The surface this binder covers is a patch of helix and loop with two characters. Lysines and an arginine give it a strong positive charge, and between them sit greasy side chains: methionine, isoleucine and valine. A good partner has to answer both. The target is a DUF1858 domain-containing protein, and the binder is a 75-residue minibinder built from three helices. Everything here, structures and outcomes alike, is computed from predicted models of the interface, not measured in a lab.

Target sequence: MIKITSETKLSDILKEYPWLKDELVKISPKFKMLKTPIAKVMMRKVDISKMSKISEIDVNTIITKLNELIESHNNEN

Starting binder sequence: SEEQDRRDRETTKKEIRRLLRRAKDGKASVAEKAEAVSNIYILISYLKDDGADPEEVAAFERRVEAVEAEVRAMQ

This is the structural model for those sequences.
């Protein structure tokens, strides 16, 4: 598993776990826009800190939920 | 590059303008209008972080705040 911190770019996470793009909405409905074409523009600069601002969910909660999704996916495969 | 960043800002501003029209669209539901307003704020935040012209950002902020007030009055 890659180490996820507040400074980890979403694009790096999605490179490692491309299926996560479809699961981000489980963390917050505000992440729905990250699946849109405009999100490709934003992705180069979005990190977990920015995701926290977008969703109004604290960084640690986002990291915990991301790690839970990754672990759940790995156990199913 | 600075050129790609400038093009990205223009694309983002174009999307903000589209969402402003969406939020004022008489055929859109209140929920769809509220979602458009929420997305506009996210895109404005991106522009600010990317170093967009402060006057342009302020103009978008005034427009979305006015539209947000209208949408809240419908709720």
């Amino acid at each position: 598993m890659i180490k996820i911190t507040s400074e980890t770019k979403l694009s790096d996470i999605l490179k490692e776990y491309p299926w996560l793009k479809d699961e981000l909405v489980k963390i917050s409905p505000k992440f729905k826009m990250l699946k849109t074409p405009i999100a490709k523009v934003m992705m180069r600069k979005v990190d977990i800190s920015k995701m926290s601002k977008i969703s109004e969910i604290d960084v640690n909660t986002i990291i915990t939920k991301l790690n839970e999704l990754i672990e759940s996916h790995n156990n199913e495969n | 590059s600075e050129e790609q960043d400038r093009r990205d800002r223009e694309t983002t501003k174009k999307e903000i303008r589209r969402l402003l029209r969406r939020a004022k669209d008489g055929k859109a539901s209140v929920a769809e209008k509220a979602e458009a307003v929420s997305n506009i704020y996210i895109l404005i935040s991106y522009l600010k972080d990317d170093g967009a012209d402060p006057e342009e950002v302020a103009a978008f902020e005034r427009r979305v705040e006015a539209v947000e007030a209208e949408v809240r009055a419908m709720q």

On the target, the patch includes Lys30, Lys32, Met33, Ile38, Val41, Met42, Arg44, Lys45, Lys50 and Ile54 on helices, with Thr36, Pro37 and Val46 in loops. The starting binder has plenty of acidic residues to offer, but the model doesn't settle on how it docks, so its contacts can't be read reliably. It is the first current lead.

The first mutant is Q4W, on the binder's helix 1. It comes out behind in the prediction. The swap trades a mid-sized polar side chain for a large aromatic one. Neither version docks in a settled way, so the contacts offer no explanation, and the lead keeps Gln4.

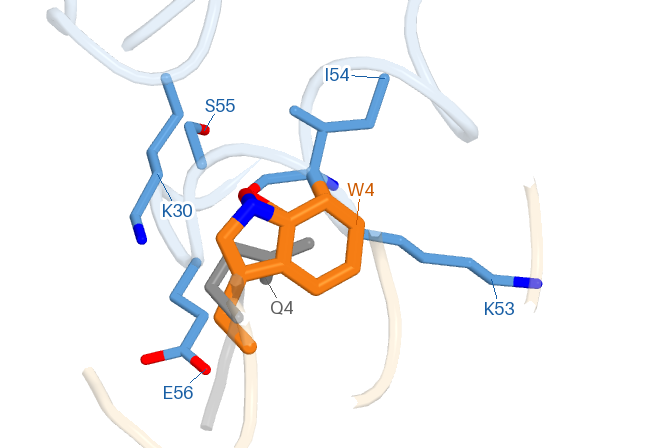
Q4W on the binder, with the old side chain in gray, the new one in orange and target residues, including Lys53 and Ile54, in blue. Throughout, dashed lines are the polar contacts of just the one model drawn; some don't hold up in repeat predictions, and the text doesn't count them.

Next comes L43Q + D50S, both on helix 2. This mutant is a poorer predicted binder than the current lead. Leu43 is greasy and Gln43 is polar, while Asp50 is negative and Ser50 is neutral. Losing a greasy group and a negative charge may both suit this target badly, but the docking is unsettled before and after, and the pair can't be separated.

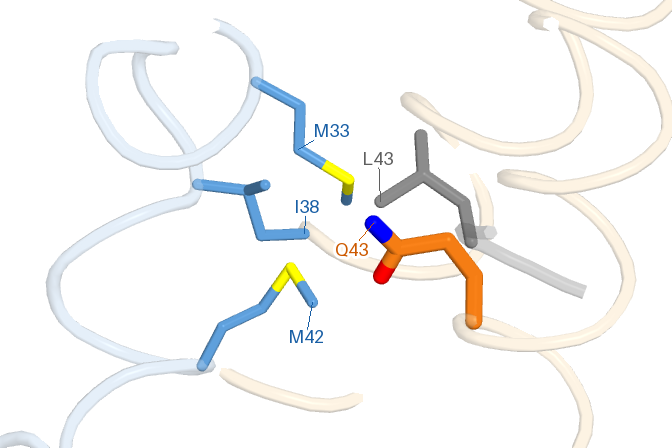
L43Q on the binder, near target residues Met33, Ile38 and Met42.

D8E + D50Y pairs a gentle swap on helix 1 with a drastic one on helix 2. Predicted binding is reduced. Glu8 keeps the negative charge of Asp8 on a longer side chain, whereas Tyr50 gives up a charge for an aromatic ring. That lost charge is a plausible cost against a lysine-rich surface, though no dependable contacts show it and the two effects are mixed.

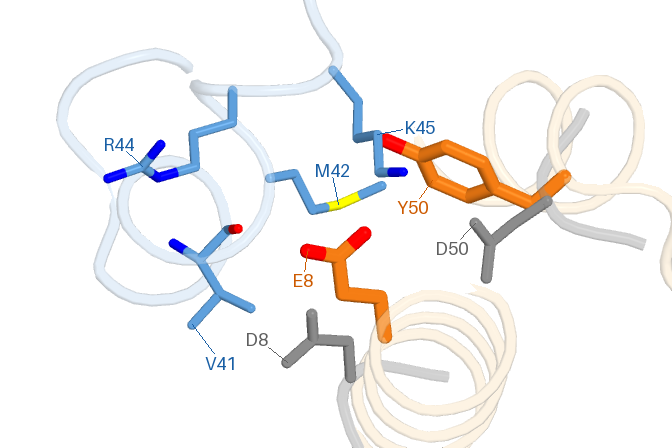
D8E and D50Y on the binder, near target residues Val41, Met42, Arg44 and Lys45.

Y46E changes a single residue on helix 2, and it is predicted to impair binding. The swap removes an aromatic ring and adds a negative charge. With target lysines nearby, extra charge might have been expected to help, so the result hints that this spot values bulk or greasiness more. With no settled pose on either side, that stays a guess.

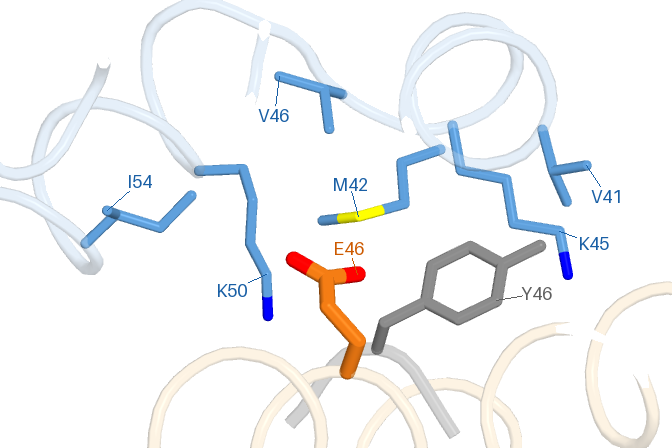
Y46E on the binder, near target residues Val41, Met42, Lys45, Val46 and Lys50.

In D8S + E35K, helix 1 loses an acid and helix 2 has one reversed to a base. Predicted affinity falls. Ser8 is neutral, and Lys35 brings positive charge towards a target that already has plenty, so weaker charge attraction is a reasonable inference. The model still gives no reliable contacts for either residue, and the fall can't be assigned to one swap.

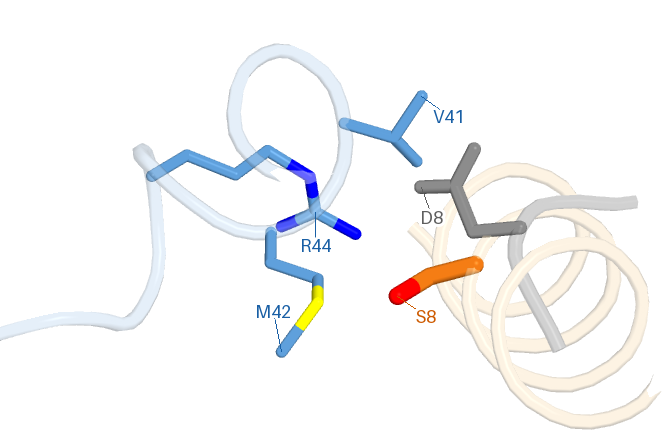
D8S on the binder, near target residues Val41, Met42 and Arg44.

D8W tests position 8 alone, putting a large aromatic side chain where the acid was. The mutant comes out behind the current lead in the prediction. Here the outcome does belong to one swap, and the loss of negative charge is again the simplest explanation, although the uncertain docking leaves it unconfirmed.

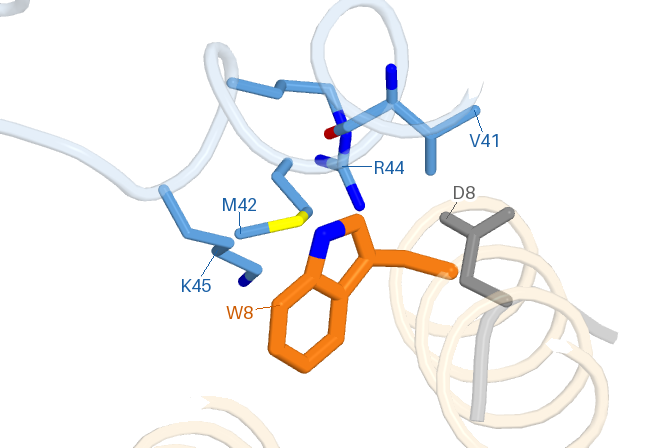
D8W on the binder, near target residues Val41, Met42, Arg44 and Lys45.

E15Y, further along helix 1, replaces a charged side chain with an aromatic one. This mutant is a better predicted binder and becomes the current lead. Glu15 had no contact that could be trusted; Tyr15 now packs against the target's Ile38. A ring probably suits a greasy isoleucine better than a charged group does. The model also settles on a docked pose, so other contacts can now be read.

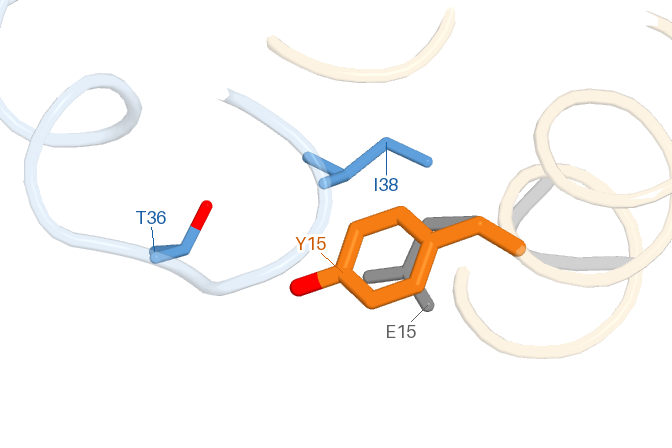
E15Y on the binder, near target residues Thr36 and Ile38.

Y15E + E35Q puts the original glutamate back at position 15 and neutralizes an acid on helix 2. Predicted binding is reduced. In the lead, Tyr15 packs on Ile38 and Glu35 forms a salt bridge with the target's Lys32. The mutant no longer docks in a settled way. Gln35 cannot make a salt bridge, and Glu15 lacks the ring, so either change could contribute.

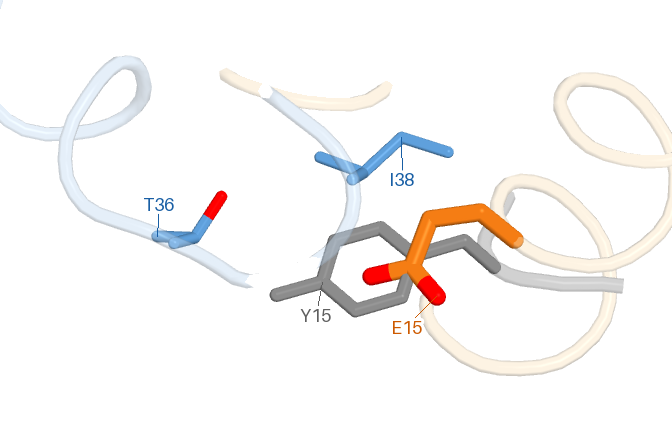
Y15E on the binder, near target residues Thr36 and Ile38.

D5Y + E35D alters two acids, removing one and shortening the other. The mutant is a poorer predicted binder. In the lead, Asp5 on helix 1 forms salt bridges with the target's Arg44 and Lys45, and Glu35 pairs with Lys32. Tyr5 has no charge to offer those partners, while Asp35 keeps its charge on a shorter side chain. The settled pose is lost, and the share of each swap is unknown.

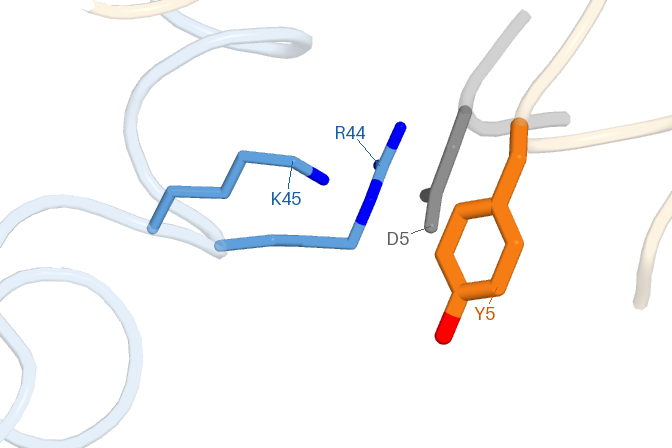
D5Y on the binder, near target residues Arg44 and Lys45.

With D5R + I42L, predicted affinity falls as well. Arg5 reverses the charge that holds Arg44 and Lys45, and like charges repel, which is the likelier problem. On helix 2, Ile42 packs against the target's Met33 and Ile54 in the lead; Leu42 is equally greasy but shaped differently. Neither new residue has a contact that can be relied on.

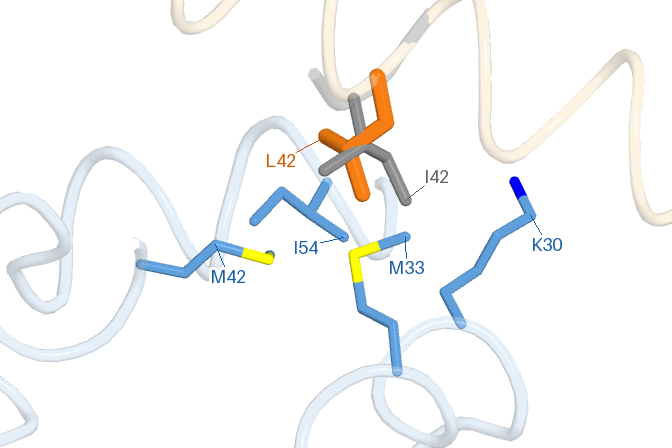
I42L on the binder, near target residues Lys30, Met33, Met42 and Ile54.

A28V makes a small loop residue slightly larger and greasier. Predicted binding is essentially unchanged, and the current lead stays in place. Neither Ala28 nor Val28 has a lasting contact with the target, which fits the flat result.

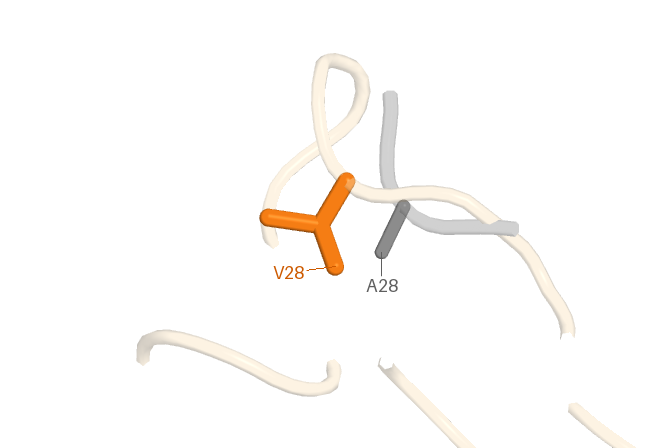
A28V on the binder, with no target residue close enough to be drawn.

E35Q + I42M returns to two helix 2 positions that touch the target. It comes out behind in the prediction. Gln35 gives up the charge that pairs with Lys32, and Met42 replaces the branched Ile42 that packs on Met33 and Ile54 with a longer, more flexible side chain. The docking becomes unsettled again. The lost charge is a likely contributor, but the data don't divide the blame.

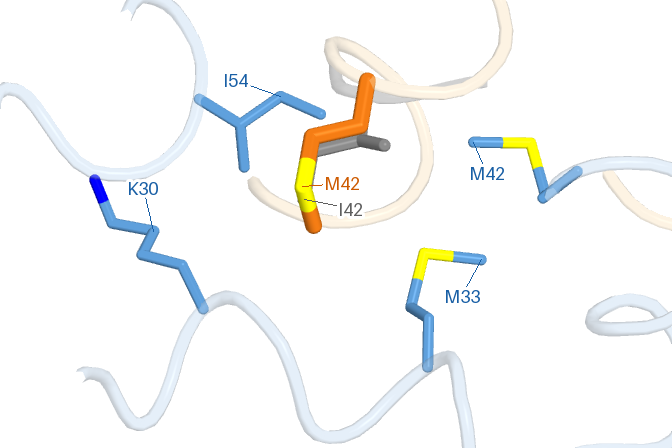
I42M on the binder, near target residues Lys30, Met33, Met42 and Ile54.

E70K reverses a charge on helix 3. The mutant performs about the same as the current lead in predicted binding, so it isn't adopted. Neither side chain keeps a contact with the target. Even a full charge reversal seems to matter little this far from the interface.

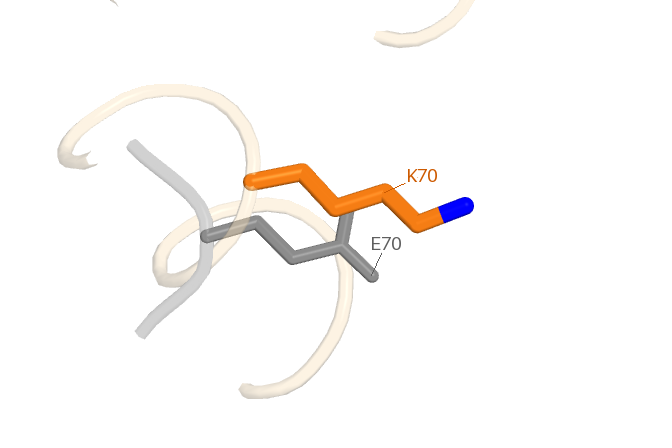
E70K on the binder, with no target residue close enough to be drawn.

Y46I + A59D combines a helix 2 swap at the interface with a helix 3 swap away from it. Predicted binding is improved by a wide margin, and both swaps carry forward in the new lead. Tyr46 hydrogen-bonds through its side chain to the backbone of the target's Val41 and packs on Met42 and Lys45. Ile46 gives up that bond and packs on Lys45 and Val46 instead.

Elsewhere, Gln4 now packs on Arg44, and Asp8 packs on Lys45 and forms a salt bridge with it, while Leu43 loses its contacts with Ile38 and Met42. A compact greasy side chain may let the helices sit better, but residue 59 touches nothing on the target in either version, and the gain can't be credited to one swap.

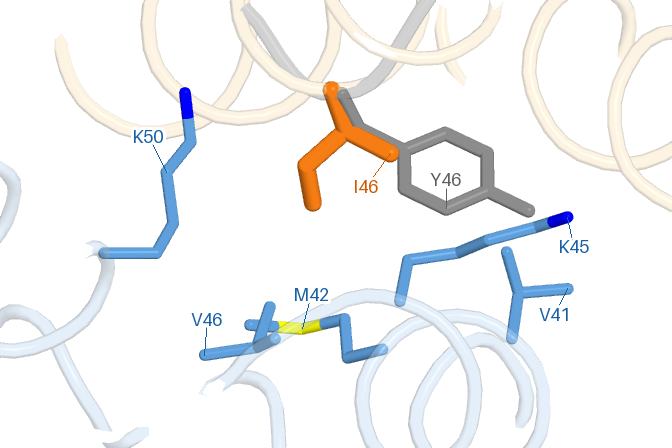
Y46I on the binder, near target residues Val41, Met42, Lys45, Val46 and Lys50.

E35N + D49Y removes two acids from helix 2, and it is predicted to impair binding. Glu35 loses its salt bridge with Lys32, and Asn35 finds no steady replacement. Asp49 loses its salt bridge with the target's Lys50, which Tyr49 only packs against. The binder's Ser45 also loses a hydrogen bond to Lys50. Packing on a lysine apparently doesn't make up for the lost charge pairs.

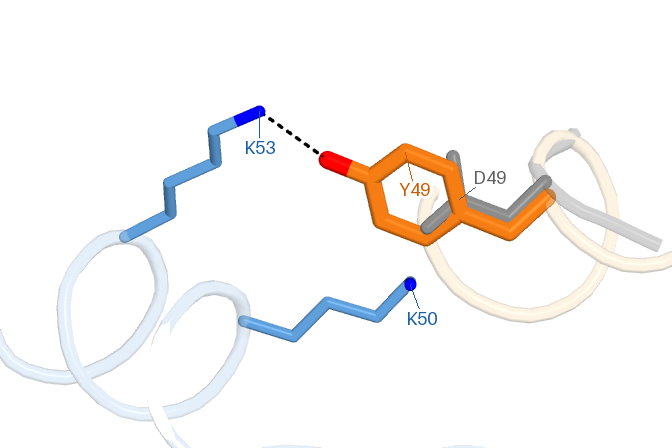
D49Y on the binder, near target residues Lys50 and Lys53.

K33Q neutralizes a lysine on helix 2. Predicted affinity holds steady, and the lead keeps Lys33. Neither version has a lasting contact with the target, so there is little for the swap to disturb.

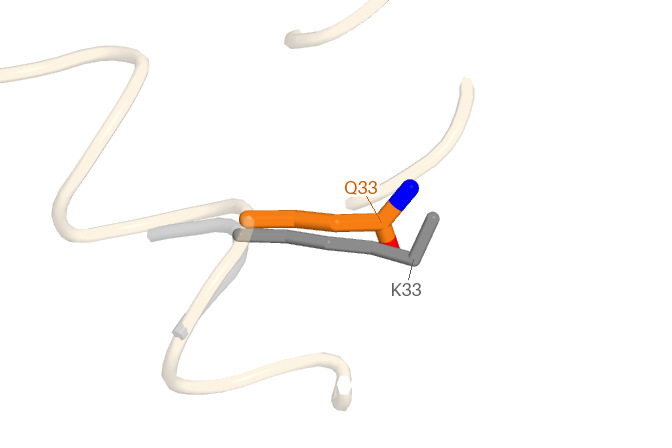
K33Q on the binder, with no target residue close enough to be drawn.

E32Q + K33Q neutralizes two neighbors, one acidic and one basic. Again there is no real change in predicted binding, and neither swap is kept. Both positions lack steady target contacts before and after. An acid helps only where it can reach a positive partner, it seems.

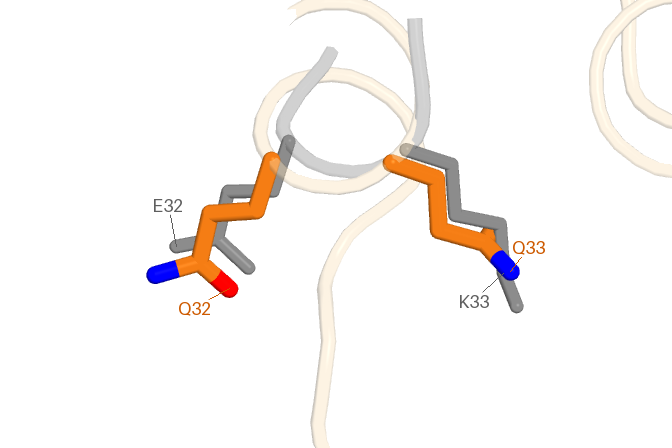
E32Q and K33Q on the binder, with no target residue close enough to be drawn.

D8W + I42V revisits an acid and a greasy residue, and the mutant comes out far behind in the prediction. In the lead, Asp8 forms salt bridges with Arg44 and Lys45 and packs on Val41 and Lys45. Trp8 keeps the packing and adds a side-chain hydrogen bond to the backbone of Val41, but the salt bridges are gone. Val42 still packs on Met33 and Ile54 but, being smaller than Ile42, loses Lys30.

Some contacts shift in compensation, with Thr12 reaching Val41 and Asn39 reaching Ile38, while Gln4, Thr11 and Leu43 each lose one. The missing charge pairs are the most obvious cost, though the two swaps remain entangled.

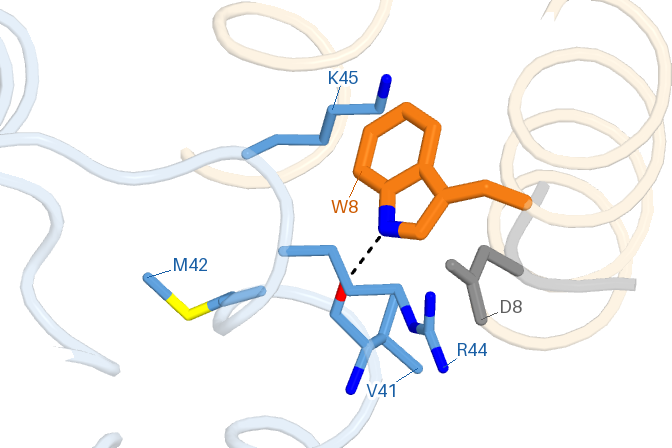
D8W on the binder, near target residues Val41, Met42, Arg44 and Lys45.

The overall best is therefore the Y46I + A59D mutant, which also carries E15Y. It is a far better predicted binder than the starting design, and its docking is now modelled with confidence.

Final binder sequence: SEEQDRRDRETTKKYIRRLLRRAKDGKASVAEKAEAVSNIYILISILKDDGADPEEVADFERRVEAVEAEVRAMQ

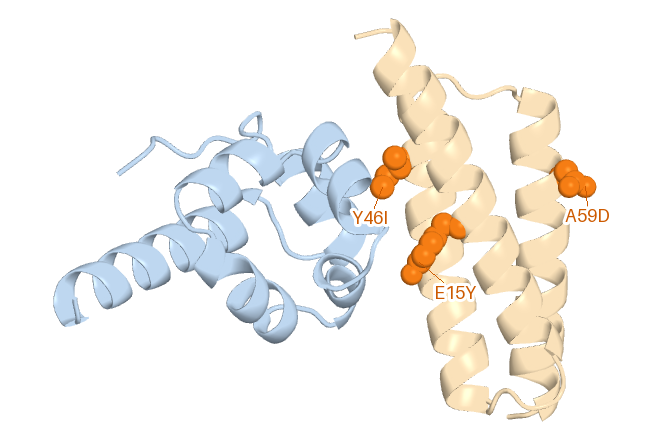
The whole final complex, with the target in pale blue, the binder in pale orange and the side chains that differ from the start, at positions 15, 46 and 59, as orange spheres.

What this target seems to want, first of all, is negative charge in the right places. On the binder, Asp5, Asp8 and Asp50 face Arg44 and Lys45, Glu35 faces Lys32, and Asp49 faces Lys50. Every swap tried at these positions comes out behind, alone or in combination. Only position 8 is tested by itself, with tryptophan, so the case for the others is suggestive. The predictions favor keeping these acids and avoiding neutral, aromatic or positive replacements.

Between the charges, the interface wants greasy side chains that fit. Tyr15 against Ile38 has the clearest support, since that swap improves the prediction on its own. Ile42, packed on Lys30, Met33 and Ile54, is best left alone: leucine, methionine and valine all appear in poorer mutants, though always with a second swap. Leu43 also looks worth keeping greasy, with the same caveat. At position 46, glutamate does worse than tyrosine in the starting design, while isoleucine belongs to the best design, its credit shared with A59D.

Positions 28, 32, 33 and 70 have no steady contact with the target, and the swaps tried there barely move the prediction. They promise little gain in binding, so the predictions favor spending effort on the acids and the greasy residues that meet the target directly.